Side chains at the interface of a minibinder and a Deinococcus protein

The target is a phospholipase D-like domain-containing protein from Deinococcus, and the sequence used here may be just one domain of it.

Target sequence: MRRLAALLLALTGSAHAAPYDDLLLALERAQRRILIFAPSLSDVVLAEAIRRARLDPNRTVQVRVLSVPFYTYQPKSVMLSLALAGVPVYEAQVPSTEGVVVVDDQGWRGDALGRRTHTPLRPMSPGEINRFLGWFRGRLSGANVLTQVEAFERLRKVTP

The site is mostly helical. One stretch of the target supplies R51, R52 and L55, another L80, S81, L84 and A85, and another runs from Q148 to R156 before ending in a loop with T159 and P160. The binder is a 63-residue miniprotein that faces this surface with two helices and the strands of a small sheet.

Starting binder: MKRERRVPVSENDPSSKEFSKLIKEAYKDPKEKEVVEKVGKEAGIRIEVEDGKVVKIYFVIVD

Structure prediction before any mutation:
Amino acid sequence: MRRLAALLLALTGSAHAAPYDDLLLALERAQRRILIFAPSLSDVVLAEAIRRARLDPNRTVQVRVLSVPFYTYQPKSVMLSLALAGVPVYEAQVPSTEGVVVVDDQGWRGDALGRRTHTPLRPMSPGEINRFLGWFRGRLSGANVLTQVEAFERLRKVTP
Amino acid sequence: MKRERRVPVSENDPSSKEFSKLIKEAYKDPKEKEVVEKVGKEAGIRIEVEDGKVVKIYFVIVD
């Protein structure tokens, strides 16, 4: 009886408290902005949620991605797919290893954010978000940007 | 079951117009056409052709 009851509770809603699932829900509801720093971006679930938000004709969401140059990390279809969808992807040399995502007025950070699905995340305070926004904006200045045209050209070169 | 949706490439902003122009110009060369079709399939882009000419370009989203 106790094992069956625990199984039923797990099936009915235990996962909705996870911070990663909160991030995914925020992405689906985003109205104003999605700002992402990820040293590498290989999490296909996260990337597709971002792509859906950018392409949703019923939303006008400013989406920007900051990452480390692709030549240090193997280029992945996820990053090029985002750029092809019109997401500006910025490349800059940065020392941080922890990923950050800000969606509207919420933020999350985590060591594997951007790399792995369902990775542990920590919600950010408003002060942490404000500091990230200042840092993020400063890194965009002078960064190399991967436009739709440039993403198409890179994908042409790596597609067999 | 997953559901596909198609979202037309915007005709209203300069970046989207430039991207669409790139695809349309590539379709004039048979070798470039093959490359564009392969890249588009990999990147979730669908290209509709009528009478040998590109008429619509869509992003494909899977929910």

All structures and outcomes here are computed, not measured, and each change in binding reflects how a structure prediction model judges that variant's interface. Every swap is in the binder, and every variant is compared with the parent sequence, meaning the best design so far.

S15Y is predicted to be harmful. Binder S15, in the first helix, hydrogen bonds to target Q148, whereas the tyrosine only grazes that residue. Binder K38 also loses contact with target P160. The bulky ring seems poorly placed to take over the bond a short polar side chain makes.

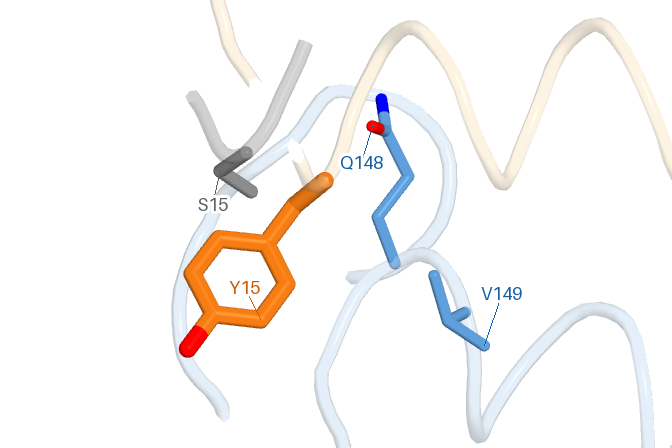
S15Y beside target Q148 and V149, with the old side chain in gray, the new one in orange and target residues in blue. Dashes in these pictures mark polar contacts in a single prediction; the description keeps to bonds found in a majority of the models.

For S15L+E32R+V62Y, the predicted effect is very harmful. The model finds no reliable way to dock this binder, so there are no new contacts to read. Leucine cannot make the serine's bond to target Q148, and arginine replaces the second helix's salt bridge to target R156 with a like charge. V62, on the third strand, has little contact to lose. The blame cannot be divided among the three.

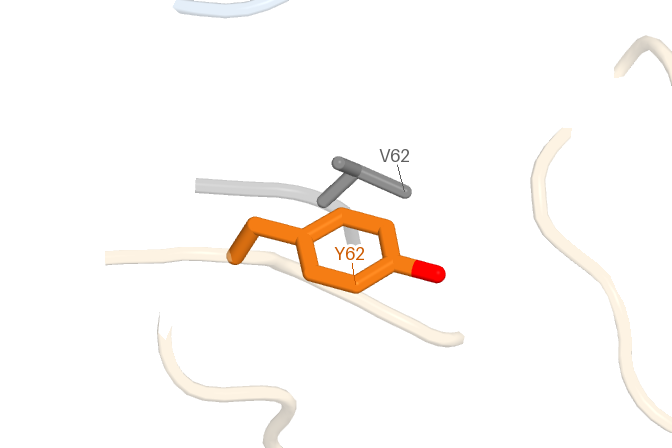
V62Y, with no target residue near enough to be drawn.

G44E is predicted to be harmless, with no real gain. This loop position keeps its backbone hydrogen bond to target R51, and the glutamate adds a salt bridge to the same arginine. It also lies near target E48, so attraction and repulsion may cancel. The parent sequence keeps its glycine.

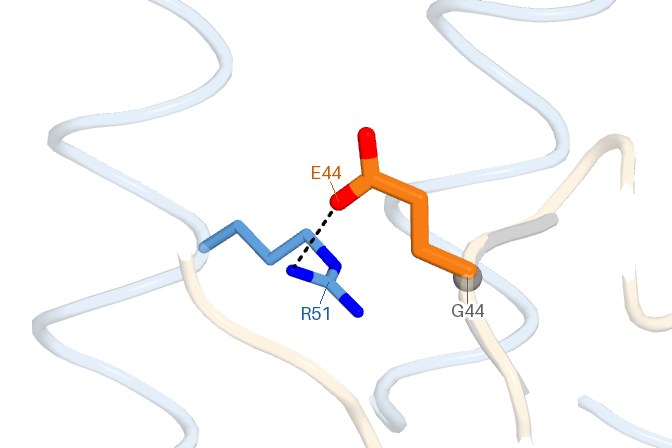
G44E next to target R51.

S16E+V36P+V39F comes out as very harmful in the prediction, and no dependable complex forms. S16 only brushes target Q148, but both valines of the second helix rest on target F152, and V39 also meets target L155, R156 and T159. Proline may distort the helix, and phenylalanine may crowd a space that suits valine, though neither is tested alone.

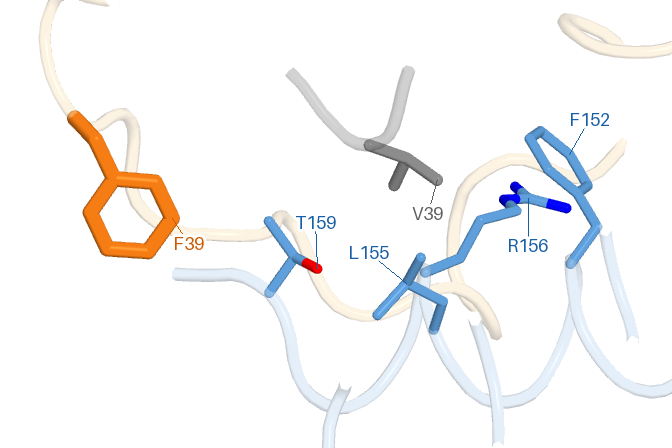
V39F laid onto the earlier design's pose, with target F152, L155, R156 and T159.

E18L+F19N+I45W is predicted to be very harmful, leaving the binder's position uncertain. In the parent sequence, E18 lies against target V149, F19 against target L84, Q148 and F152, and I45, on the second strand, against target L84. The swaps thus disturb the packing around that leucine twice, with a polar group in one place and a much larger ring in the other.

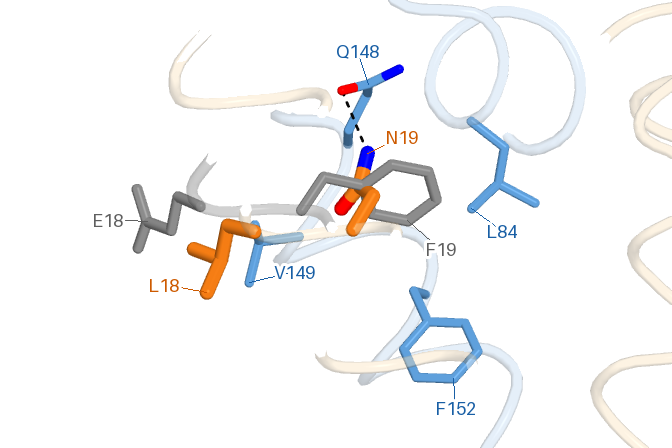
F19N and E18L, with target L84, Q148, V149 and F152.

F19N alone is also predicted to be very harmful, and again the model cannot place the binder with confidence. This swap is therefore enough to account for the previous result. The phenylalanine spans hydrophobic target L84 and F152, and a small polar amide probably leaves that surface poorly covered.

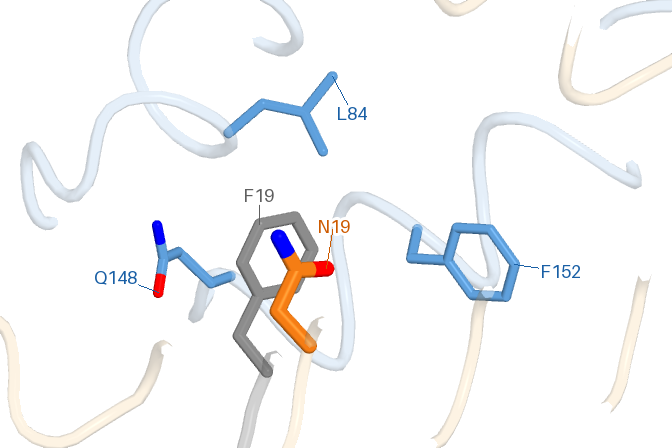
F19N with target L84, Q148 and F152.

D63G is predicted to make no real difference. The binder's final residue has only marginal contact with target R52, whether as aspartate or as glycine. An opposite charge nearby seems to count for little at a chain end, and the swap is not kept.

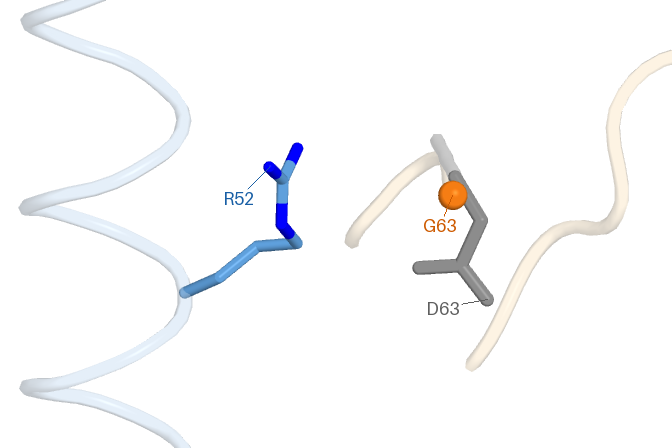
D63G near target R52.

The model rates F19N+F59G+V60I as very harmful and offers no trustworthy binding arrangement. On the third strand, glycine removes a ring that covers target L55, L84 and A85, while V60 binds target R51 through its backbone, which isoleucine could in principle still do. Since F19N is so damaging by itself, we learn little about either strand swap.

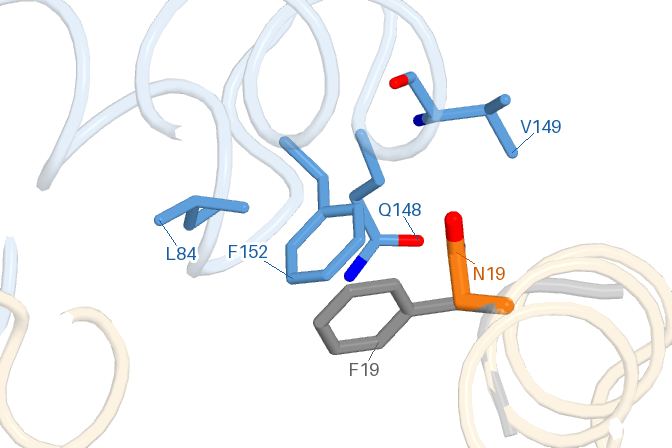
F19N laid onto the earlier design's pose, with target L84, Q148, V149 and F152.

L22Y is predicted to be helpful. The leucine, in the first helix, touches only target F152. Tyrosine keeps that contact, extends to target V149 and E153, and hydrogen bonds to E153. Nearby, binder F19 gains target V149 and binder I23 gains target F152, although binder K38 slips off target P160. A ring with a polar tip appears well suited to a spot where hydrophobic surface borders charged residues. This variant becomes the parent sequence.

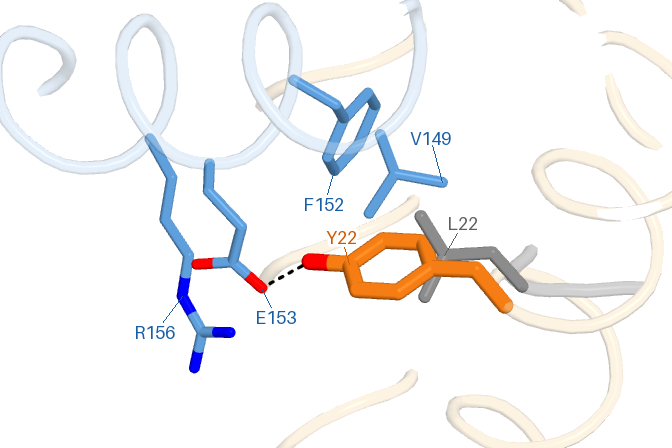
L22Y with target V149, F152, E153 and R156.

With F59H, the prediction is a helpful change. Histidine still lies against target L55 and A85 but gives up the phenylalanine's contact with target L84. Elsewhere, binder S16 gains a hydrogen bond to target Q148, and the backbone of binder V62 gains one to target R52. The smaller ring may let the binder settle differently, since its own contacts do not explain the gain. H59 is carried forward.

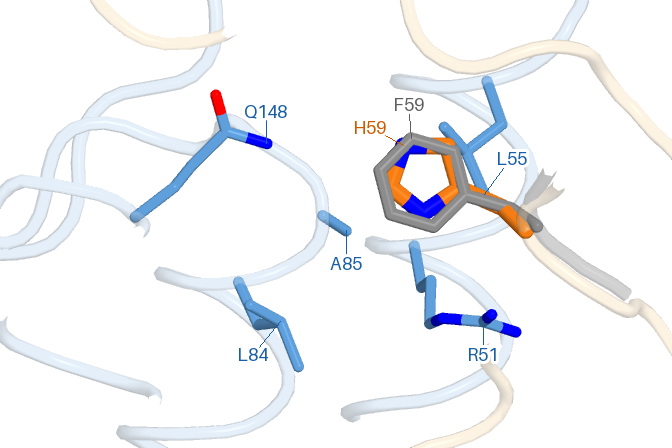
F59H with target R51, L55, L84, A85 and Q148.

Y22L, a return to leucine, is predicted to be very harmful. Position 22 is left with target F152 alone, losing V149 and the bond to E153. Binder A43 picks up target L84, but binder F19, K38 and V39 each lose a contact. The reversal costs more than the original swap gained, which suggests that the design with H59 leans more heavily on the tyrosine. Y22 stays.

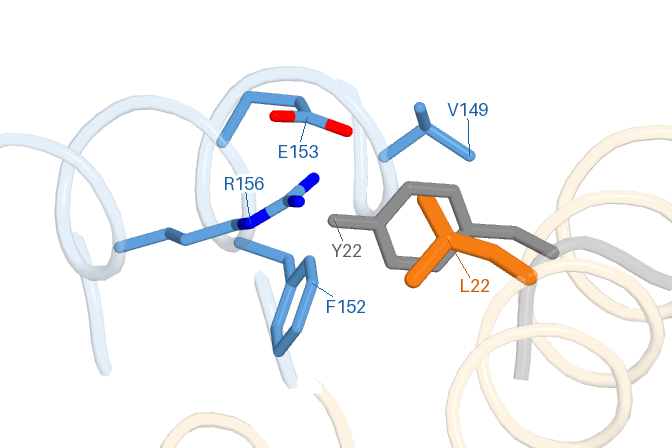
Y22L with target V149, F152, E153 and R156.

S15D+V35T+A43L is predicted to be helpful. In the second helix, A43 scarcely reaches the target, whereas leucine nestles among target L80, S81, L84, F152 and L155. T35 trades the valine's contact with target R156 for one with T159 and a hydrogen bond to the backbone of P160. D15 keeps a bond to the backbone of target Q148 and lies against T147 and Q148.

Binder Y22 also gains a bond to target R156, and binder E42 meets target L155, while binder E18, K38 and V62 lose contacts. Filling a hydrophobic hollow with leucine is an attractive explanation, but no variant isolates it. All three swaps enter the parent sequence.

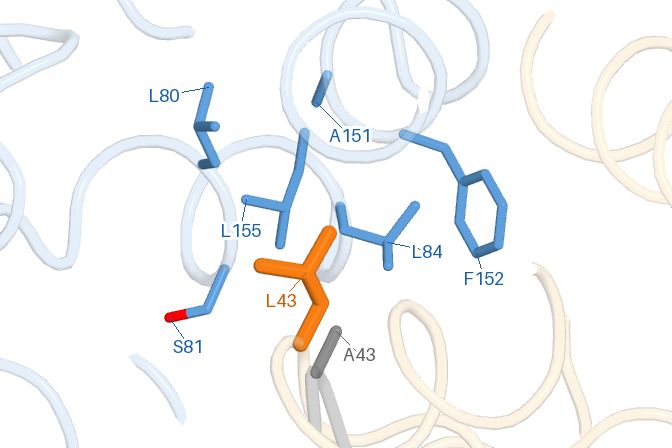
A43L among target L80, S81, L84, A151, F152 and L155.

V62I is harmless by prediction, and no better than the parent sequence. Valine sits at the fringe of target E48 and R52, and isoleucine just skims R52. The extra carbon apparently finds nothing useful to cover, so valine remains.

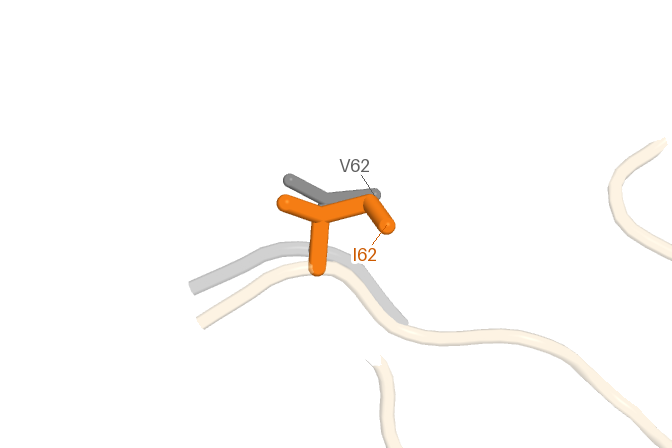
V62I, with no target residue within drawing distance.

G44E, tried on the current parent sequence, is predicted to be harmful. The glutamate again pairs with target R51 and approaches target E48, but this time the backbone bond to R51 disappears. Binder K38 and V62 regain hydrogen bonds, yet T35 and K38 leave target T159, V39 leaves target L155, and binder R5 nears the like-charged target R52. The binder may now have less freedom to accommodate a side chain here. In neither background does the salt bridge bring a predicted benefit.

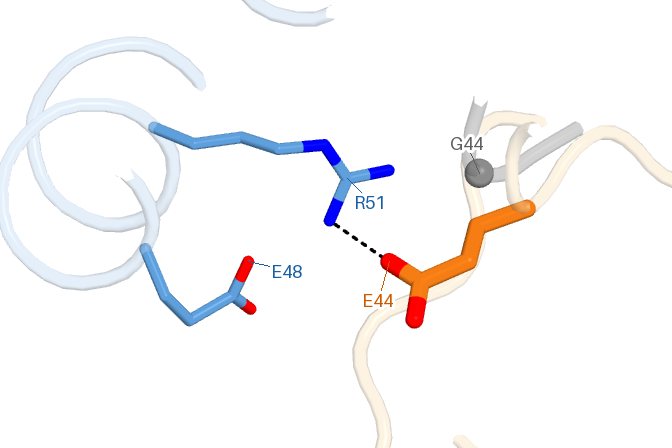
G44E with target E48 and R51.

For F19P+A26S+V36M, the forecast is very harmful, with no convincing docked structure. Proline removes the ring lying on target L84, Q148, V149 and F152 and probably disrupts the first helix. Methionine lengthens a side chain already against target F152, and A26 has no consistent target contact. The other results at position 19 make proline the main suspect, without proving it.

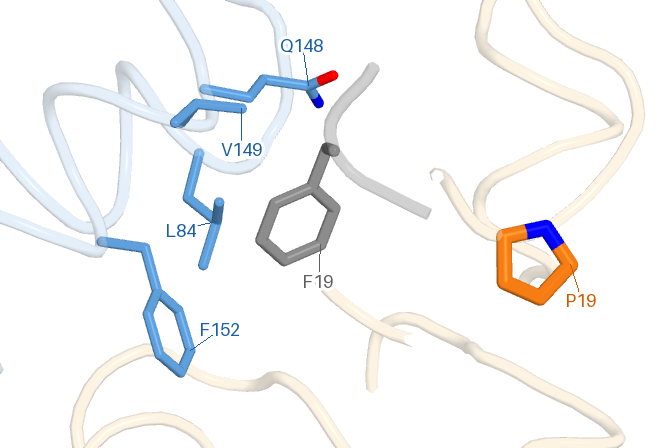
F19P laid onto the earlier design's pose, with target L84, Q148, V149 and F152.

V9F+I45V+I61V is predicted to be helpful. Loop residue V9 has no lasting contact with the target, but phenylalanine reaches target Q148. The two strand positions each shed a carbon and keep their partners, V45 on target L84 and V61 on target R52 and L55. Binder R5 gains a hydrogen bond to the backbone of target L55. The new ring may widen the interface, or the smaller valines may ease the fit. The three are carried forward together.

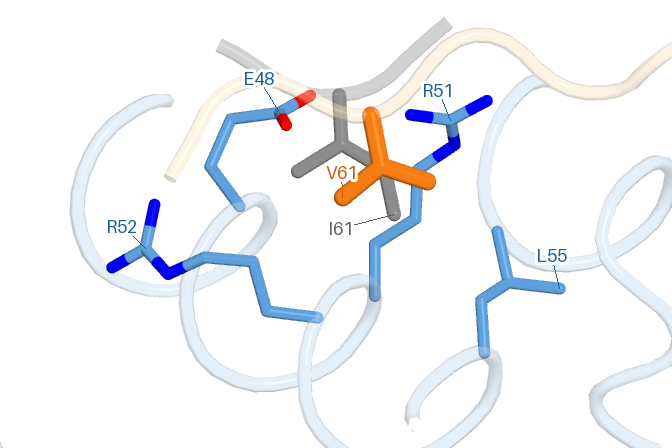
I61V with target E48, R51, R52 and L55.

K38E is predicted to be harmless, leaving things about where they were. Lysine and glutamate both lie against target T159, so this contact from the second helix seems indifferent to the sign of the charge. The parent sequence retains lysine.

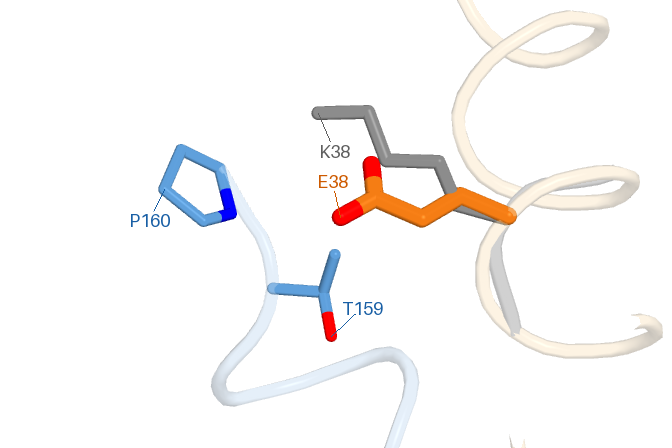
K38E beside target T159 and P160.

The predicted effect of V39N is very harmful. Valine fits among target F152, L155, R156 and T159. Asparagine keeps only the packing on L155 and hydrogen bonds to the backbone of target L155 and V158. The whole binder shifts: its R5 moves to target V44 and E48, its F9 leaves target Q148, and its D15 leaves target T147. The new polar bonds appear to be a poor exchange for snug hydrophobic packing.

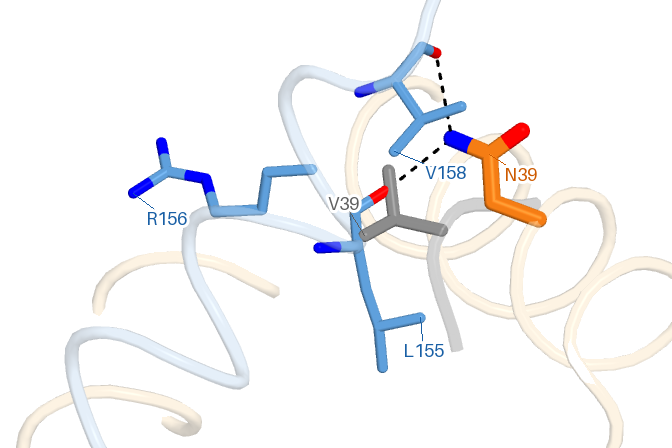
V39N with target L155, R156 and V158, the old binder laid onto the new pose.

F19I is predicted to be harmful. Isoleucine touches the same target residues as phenylalanine, L84, Q148, V149 and F152, and binder E18 regains target V149. However, binder F9 loses target Q148, and binder D15 loses target T147 and its bond to the Q148 backbone. Hydrophobic character seems enough to keep the binder docked, unlike asparagine, while the flat ring better supports the surrounding contacts.

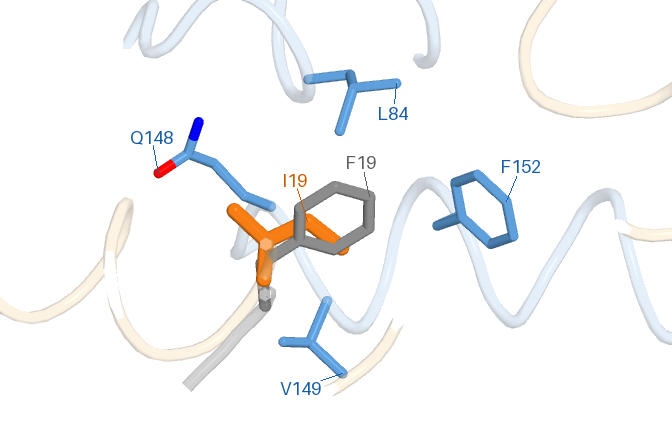
F19I with target L84, Q148, V149 and F152.

The best design overall is the parent sequence carrying V9F+S15D+L22Y+V35T+A43L+I45V+F59H+I61V. Its predicted binding is far better than the starting binder's, and its interface is modelled with confidence.

Final binder: MKRERRVPFSENDPDSKEFSKYIKEAYKDPKEKETVEKVGKELGVRIEVEDGKVVKIYHVVVD

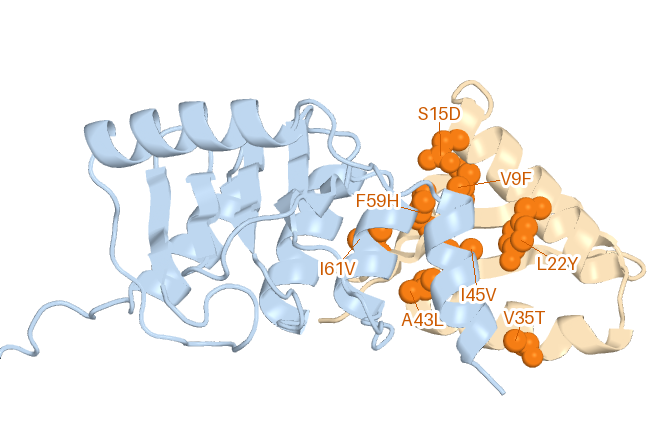
The whole final complex, with the target in pale blue, the binder in pale orange and side chains that differ from the start as orange spheres.

For this target, the predictions favor a binder that covers the hydrophobic surface around target L84, F152 and L155. The best-supported choices are phenylalanine at binder position 19, a compact nonpolar valine at 39, and tyrosine at 22, whose ring lies on target F152 while its hydroxyl reaches E153 and R156. Histidine is preferred to phenylalanine at 59, over target L55 and A85. Binder L43, F9, D15, T35, V45 and V61 belong to favorable combinations, but their separate contributions are unknown. The best model also retains the salt bridge from binder E32 to target R156 and backbone bonds from binder G44 and V60 to target R51.

The predictions argue against asparagine at binder positions 19 and 39, against giving up the rings at 19 and 22, and against tyrosine at 15 or glutamate at 44. Prolines in the contacting helices are suspect, though tested only alongside other swaps. Binder positions 38, 62 and 63 tolerate the single swaps tried and offer no predicted gain from them.